# A minibinder for a CHY-type domain-containing protein

The surface this binder covered was mostly loop: a stretch of the target, a CHY-type domain-containing protein, where a tryptophan sits between two histidines, with helical residues nearby. The binder was a helical miniprotein of 94 residues.

Target sequence: MTNSPDRSGPSASGETRTTRPPEADSRFTVPLRGVDVDAETRCAHWHSAVDIVALRCGCCDAFYPCASCHEATVGRAFTPWPLARADEPAVLCGACRTLLTPGAYLASGDACPSCGAAFNPGCRAHRGLYFEAPEASGDRAVAAPGS

Starting binder: QPESYWLEMIKARGNKEKVREYFNLAVEHFKKPPVGIGDAIESFYYYYKYAKGEKEITAEELAEEVIKRIPEHLKKFTKKEIIRFSKEVMLWAQ

In silico complex, binder last:
Amino acid sequence: MTNSPDRSGPSASGETRTTRPPEADSRFTVPLRGVDVDAETRCAHWHSAVDIVALRCGCCDAFYPCASCHEATVGRAFTPWPLARADEPAVLCGACRTLLTPGAYLASGDACPSCGAAFNPGCRAHRGLYFEAPEASGDRAVAAPGS
Amino acid sequence: QPESYWLEMIKARGNKEKVREYFNLAVEHFKKPPVGIGDAIESFYYYYKYAKGEKEITAEELAEEVIKRIPEHLKKFTKKEIIRFSKEVMLWAQ
């Protein structure tokens, strides 16, 4: 008797309907969303052997394999994880499920500090997309004089 | 079998024949899921950069090269999306 069309609205018209944004992926202990996500957090956008990190978005309380997965799922650009919350985990290693702070990830040398699995160096190279950076110059109030 | 052909192209930069060999292998690899659209774009980008390299390629030109060889499982991405992803790859790969 449940033959009603419960396959989430009629979004089968050429959009990225493989995204099912309301539900977190049950394979993970943290909220994780994306497009065609595998067990090691690869996705439809990035699927090489080293594409095994997922990143926590500053605009929502969930992890995404990449910024494009966030945009496909939520409909807006990925927000860098805020500097004020840098002590919280914001990176998931897809190989061993260890959670890392931005600092631990950035210091890792493109490998998981827990399991040794190699990470895509491009993800760390694009840190400004994923983590709010302290102001190096300009008008951001970086520190009081005398730091 | 290398795990990522575009990484092998980076390692082989300076040897155009080897880069071309890895690119040809990457094209065969793209025909089978699960290969991501970003992997395909990166493979074309590094082939262009290290084997063709005659002029700077634009994101629109890179997207056209990818679309010419896009396998069926990646046709879910529109041309507009592939251009956007190409801009992202070129920014990140620098």

At the start, the binder's third helix met the target loop running from C43 to D51. Binder I37 and G38 made backbone hydrogen bonds with target A44 and H45, while F85 and W92, from the fifth helix, rested against target H45 and W46.

A script chose the mutations, and each variant was built from and compared with the current lead, the best design up to that point. The structures and binding effects described here, however plausible, were computed rather than measured.

## The first helix and the flanking loops

I10->E replaced an isoleucine in the binder's first helix that had no lasting contact with the target. The predicted effect on binding was a probable improvement, and the variant became the current lead. E10 made no steady contact either, and binder W6 lost its packing against target N120, so the contacts did not explain the gain.

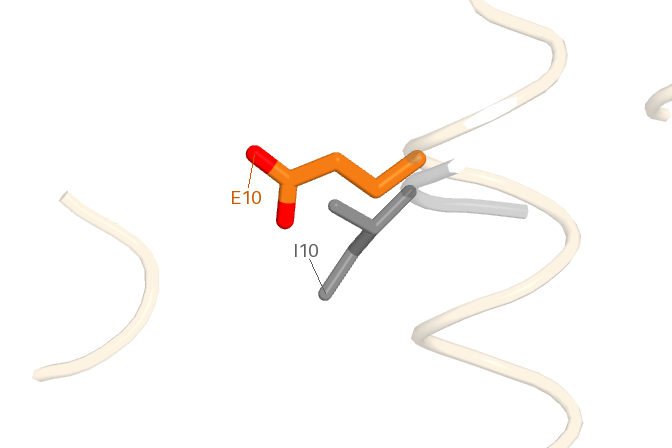
The I10->E site, with the old side chain gray and the new one orange; target residues, blue in close-ups, are too distant to appear here. The close-ups each come from a single predicted structure, whose polar contacts are dashed; the text follows the consensus of the predictions, so the two can differ.

K76->I removed a binder loop lysine that formed a salt bridge with target D36. Predicted binding was, tentatively, unchanged, and the lead kept K76. The isoleucine found no steady partner, which suggested that the salt bridge contributed little, as is common for charge pairs exposed to water.

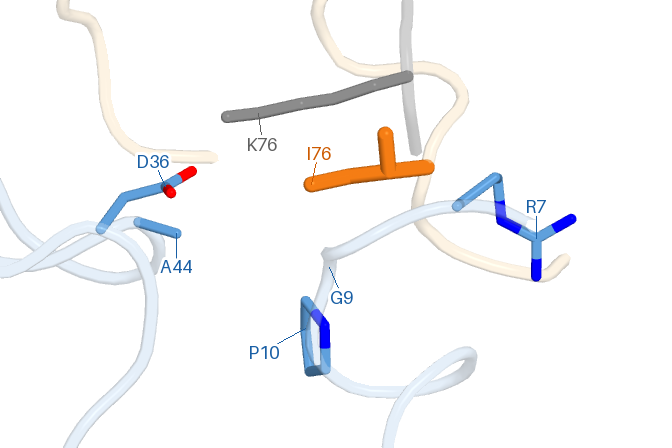
K76->I with target R7, G9, P10, D36 and A44.

P34->H changed a proline in the loop before the binder's third helix, where it lay against target H47. Versus the current lead, this variant was predicted to be a far weaker binder and was dropped. It could not be placed reliably on the target, leaving no contacts to interpret. Proline restricts the backbone, so the loop may have depended on it for shape.

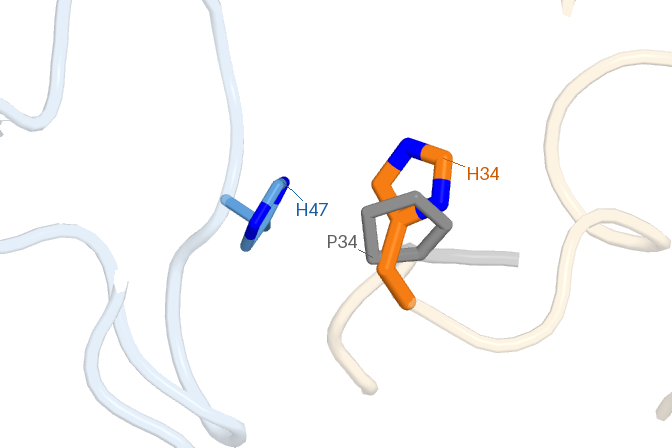
P34->H beside target H47.

E3->I swapped a glutamate near the binder's N-terminus that only grazed target S48 and A49. By prediction, the variant might well have bound as tightly as the current lead, which stayed as it was. I3 just brushed target S48 and V50, so neither side chain seemed engaged enough to matter.

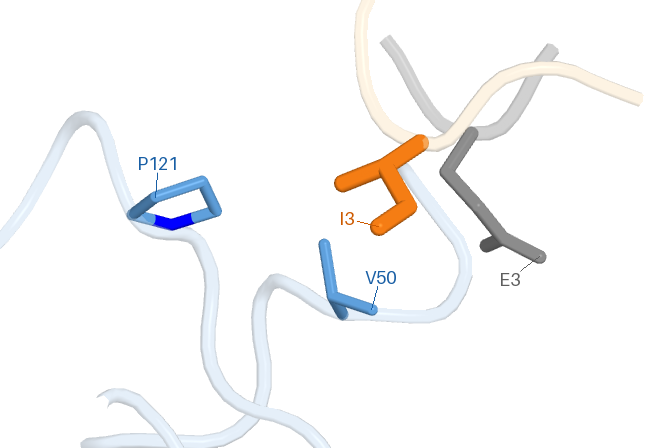
E3->I with target V50 and P121, the old binder laid onto the new pose.

## The third and fifth helices

G38->Y added a large side chain early in the binder's third helix, where glycine had offered only a backbone hydrogen bond to target H45. The computed result was a probable improvement, and Y38 was carried forward. The tyrosine kept that bond, packed against target H45 and W46, and hydrogen bonded to target S68. Binder F77 also settled against H45. Tyrosine likely suited the spot because its ring could fill space beside the aromatic residues while its hydroxyl offered a polar contact.

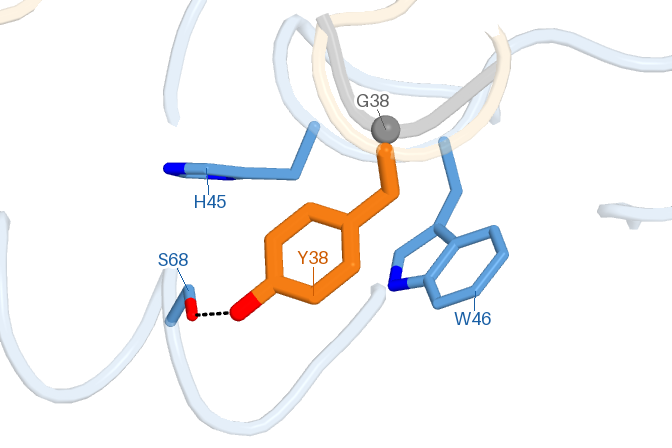
G38->Y with target H45, W46 and S68.

L91->F enlarged a leucine in the binder's fifth helix that had no consistent target contact. Modelled binding afterward appeared unchanged, so L91 stayed. The phenylalanine did reach target V142, but that residue lies in a loop near the end of the chain, where an isolated contact may be worth little.

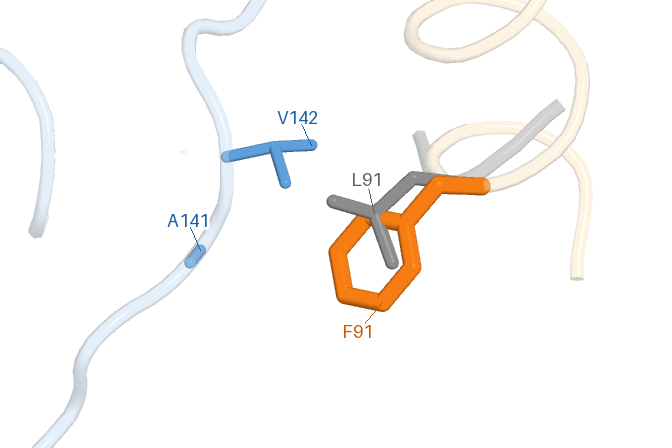
L91->F with target A141 and V142.

R84->K, in the same helix, exchanged an arginine that formed a salt bridge with target E71 for another positive residue. Against the current lead, the variant was probably the stronger binder in the predictions, and K84 was kept. The lysine scarcely reached E71, so the contacts gave no reason for the gain, though the salt bridge was apparently dispensable.

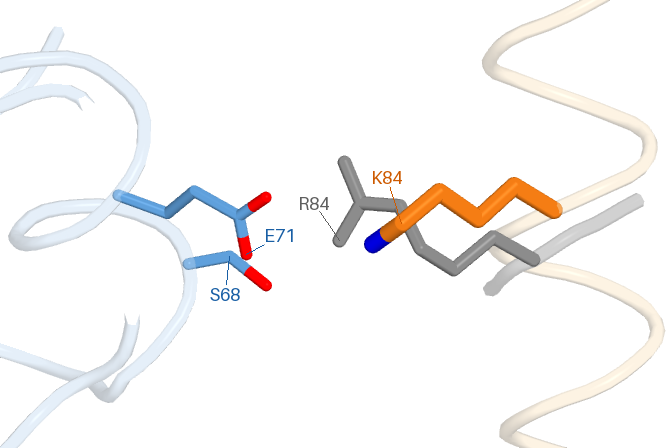
R84->K with target S68 and E71.

Y38->M replaced the binder tyrosine that lay against target H45, W46 and S68 and hydrogen bonded to the serine. The prediction was that this variant might well bind less tightly than the current lead, and Y38 remained. Methionine preserved the backbone bond and the packing on H45 and W46, but lost S68. Hydrophobic bulk alone seemed unable to match a rigid ring with a polar tip.

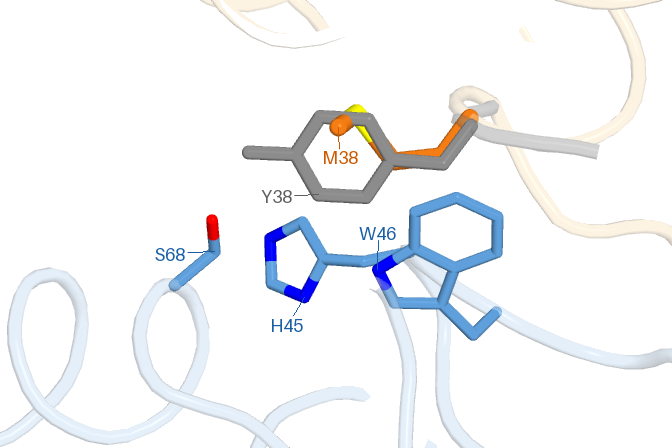
Y38->M with target H45, W46 and S68.

## The binder loop facing target H47

P34->N put a small polar residue in place of the binder proline resting on target H47. The modelled effect was a probable impairment, and the lead was retained. N34 made a hydrogen bond to H47 involving the backbone, but the packing disappeared. The bond presumably did not repay the loss of proline's ring.

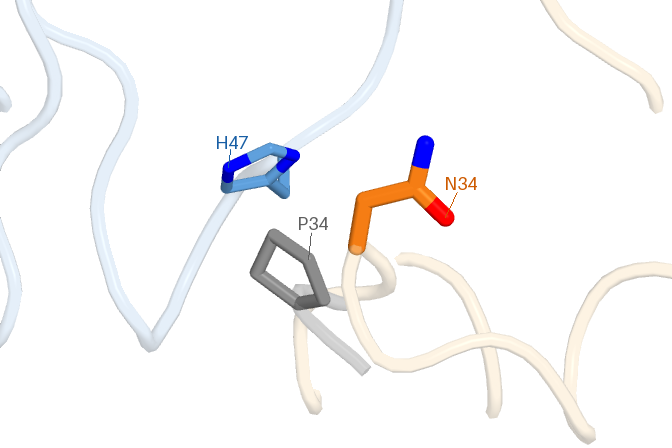
P34->N beside target H47.

P34->T/V35->W changed that proline together with the binder's V35, which lightly touched target C43, A44 and H47. Predicted binding was sharply, if tentatively, reduced, and neither mutation was kept. T34 both packed against H47 and made a backbone hydrogen bond with it, while W35 only skimmed that histidine. A looser loop, the bulky tryptophan or both could have been responsible.

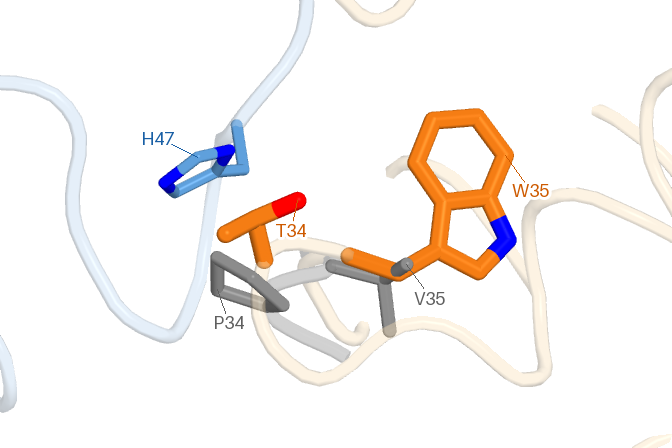
P34->T/V35->W beside target H47.

P34->K/V66->I paired another replacement of the proline on target H47 with a conservative change in the binder's fourth helix, where V66 had no steady target contact. Compared with the current lead, the variant was expected to be much the weaker binder and was set aside. K34 packed and hydrogen bonded with H47, I66 remained unengaged, and binder E3 gained packing on target V50. The mutations were not separated, but the result again suggested that touching H47 could not substitute for proline's stiffness.

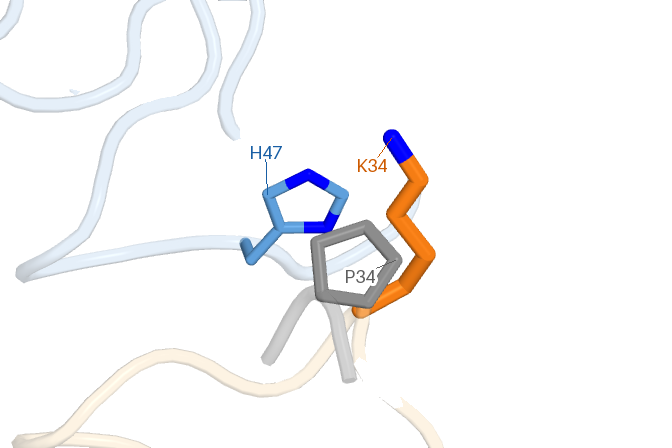
P34->K beside target H47.

P34->S exchanged the same proline, and its contact with target H47, for serine. Taken alone, this mutation might well have made binding far weaker, according to the prediction, and P34 stayed. Like asparagine, serine formed a backbone hydrogen bond with H47 without packing on it. Every replacement tried here freed a backbone that proline had restrained, which was the simplest shared explanation.

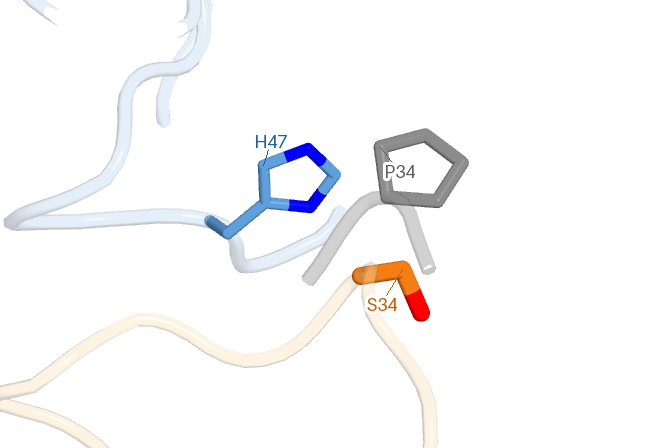
P34->S beside target H47.

G36->Y placed an aromatic ring in the same binder loop, at a glycine that lightly brushed the target from C43 through H47. The computed outcome was a probable impairment, and a large one, so the lead kept G36. No dependable bound arrangement emerged. Glycine running so close along the target may have left no room for a ring, or adopted a backbone bend that other residues resist.

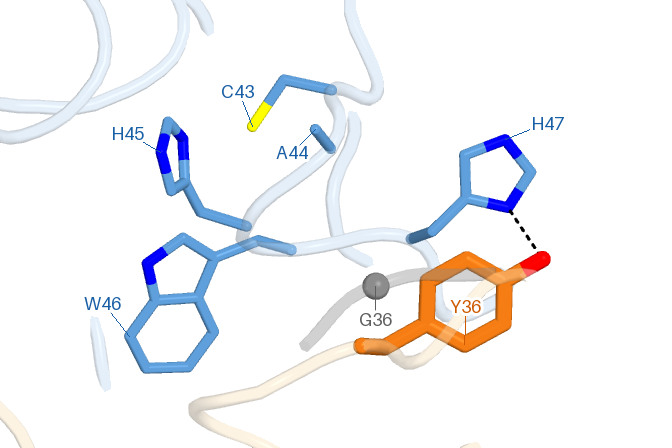
G36->Y with target C43, A44, H45, W46 and H47.

## Around target H45 and W46

F85->M replaced the phenylalanine in the binder's fifth helix that pressed against target H45. Binding after this change was, tentatively, much reduced in the prediction, and the variant was discarded. Methionine made only glancing contact with H45. A flexible chain probably could not reproduce the broad, flat face that phenylalanine presented to the histidine.

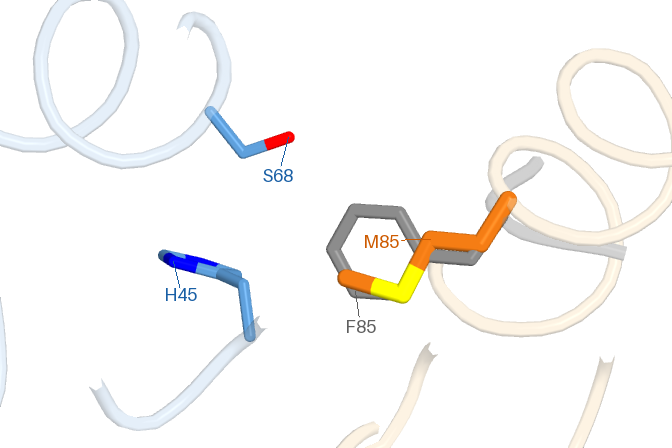
F85->M with target H45 and S68.

G36->S/W92->K altered both the binder glycine that skirted target C43 through H47 and the fifth-helix tryptophan that leaned on target W46. Versus the current lead, this was probably a far weaker binder by computation, and neither change was adopted. Its position on the target was too uncertain to assign contacts. Crowding at the glycine and loss of aromatic packing were both plausible causes, and the pair could not distinguish them.

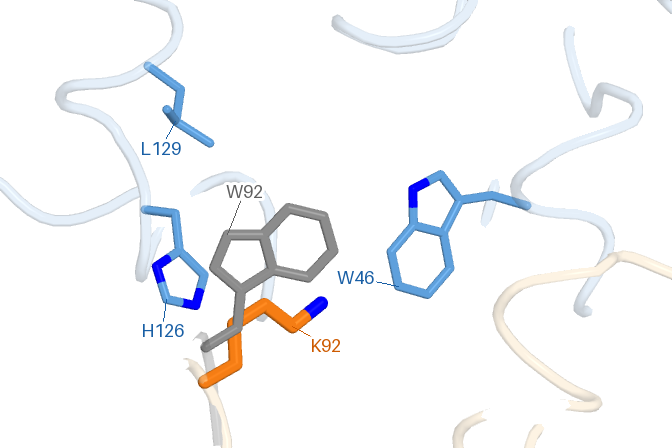
W92->K with target W46, H126 and L129, the variant laid onto the earlier design's pose.

E42->F/K76->I changed a glutamate in the binder's third helix that lay against target W46, along with the lysine that paired with target D36. Taken together, the mutations might well have tightened predicted binding, and the variant became the current lead. The binder shifted on the target. F42 packed against target W46, A143 and A144, while I76 only grazed target V35, D36 and A44. Binder E3 gained a backbone hydrogen bond with target A49 and packing on V50, and binder W6 met target W46.

An aromatic ring plausibly suited the tryptophan and alanines better than a carboxylate did. Since K76->I had made little difference in an earlier lead, F42 was the likelier contributor, although it was never tested alone.

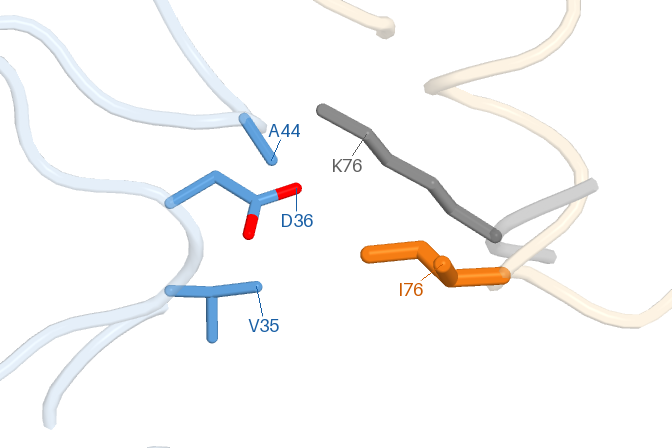
K76->I with target V35, D36 and A44, the old binder laid onto the new pose.

## The interface as a whole

The best design carried I10->E/G38->Y/E42->F/K76->I/R84->K. It was predicted to bind far better than the starting design, with a confidently modelled interface.

Final binder: QPESYWLEMEKARGNKEKVREYFNLAVEHFKKPPVGIYDAIFSFYYYYKYAKGEKEITAEELAEEVIKRIPEHLKIFTKKEIIKFSKEVMLWAQ

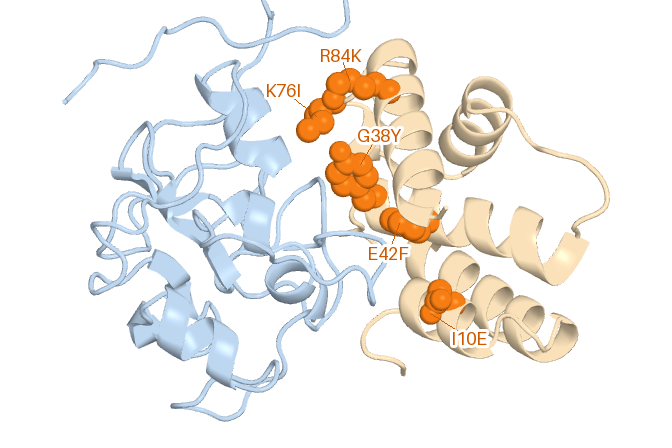
The whole final complex, with the target pale blue, the binder pale orange and the side chains that differ from the start as orange spheres.

The predictions favored a binder that surrounded target H45 and W46 with aromatic side chains. Tyrosine at binder position 38, which also reached target S68, and phenylalanine at 85 each outperformed methionine. Binder F77 joined them at H45, while W6, F42 and W92 gathered around W46, though their individual contributions were not isolated. Backbone hydrogen bonds from binder I37 and Y38 aligned the third helix with target A44 and H45. Binder D39 bonded to the backbone of target H47, and its closeness to the like-charged target D51 went untested.

In the binder loop facing H47, the predictions favored proline at 34 and glycine at 36, probably for the shape they allowed. Glutamate at 10 and lysine at 84 were preferred for reasons the contacts did not reveal, and salt bridges to target D36 and E71 appeared unnecessary. The changes to avoid, by these predictions, were replacing the proline, adding bulk at position 36, and trading the rings beside target H45 for flexible side chains.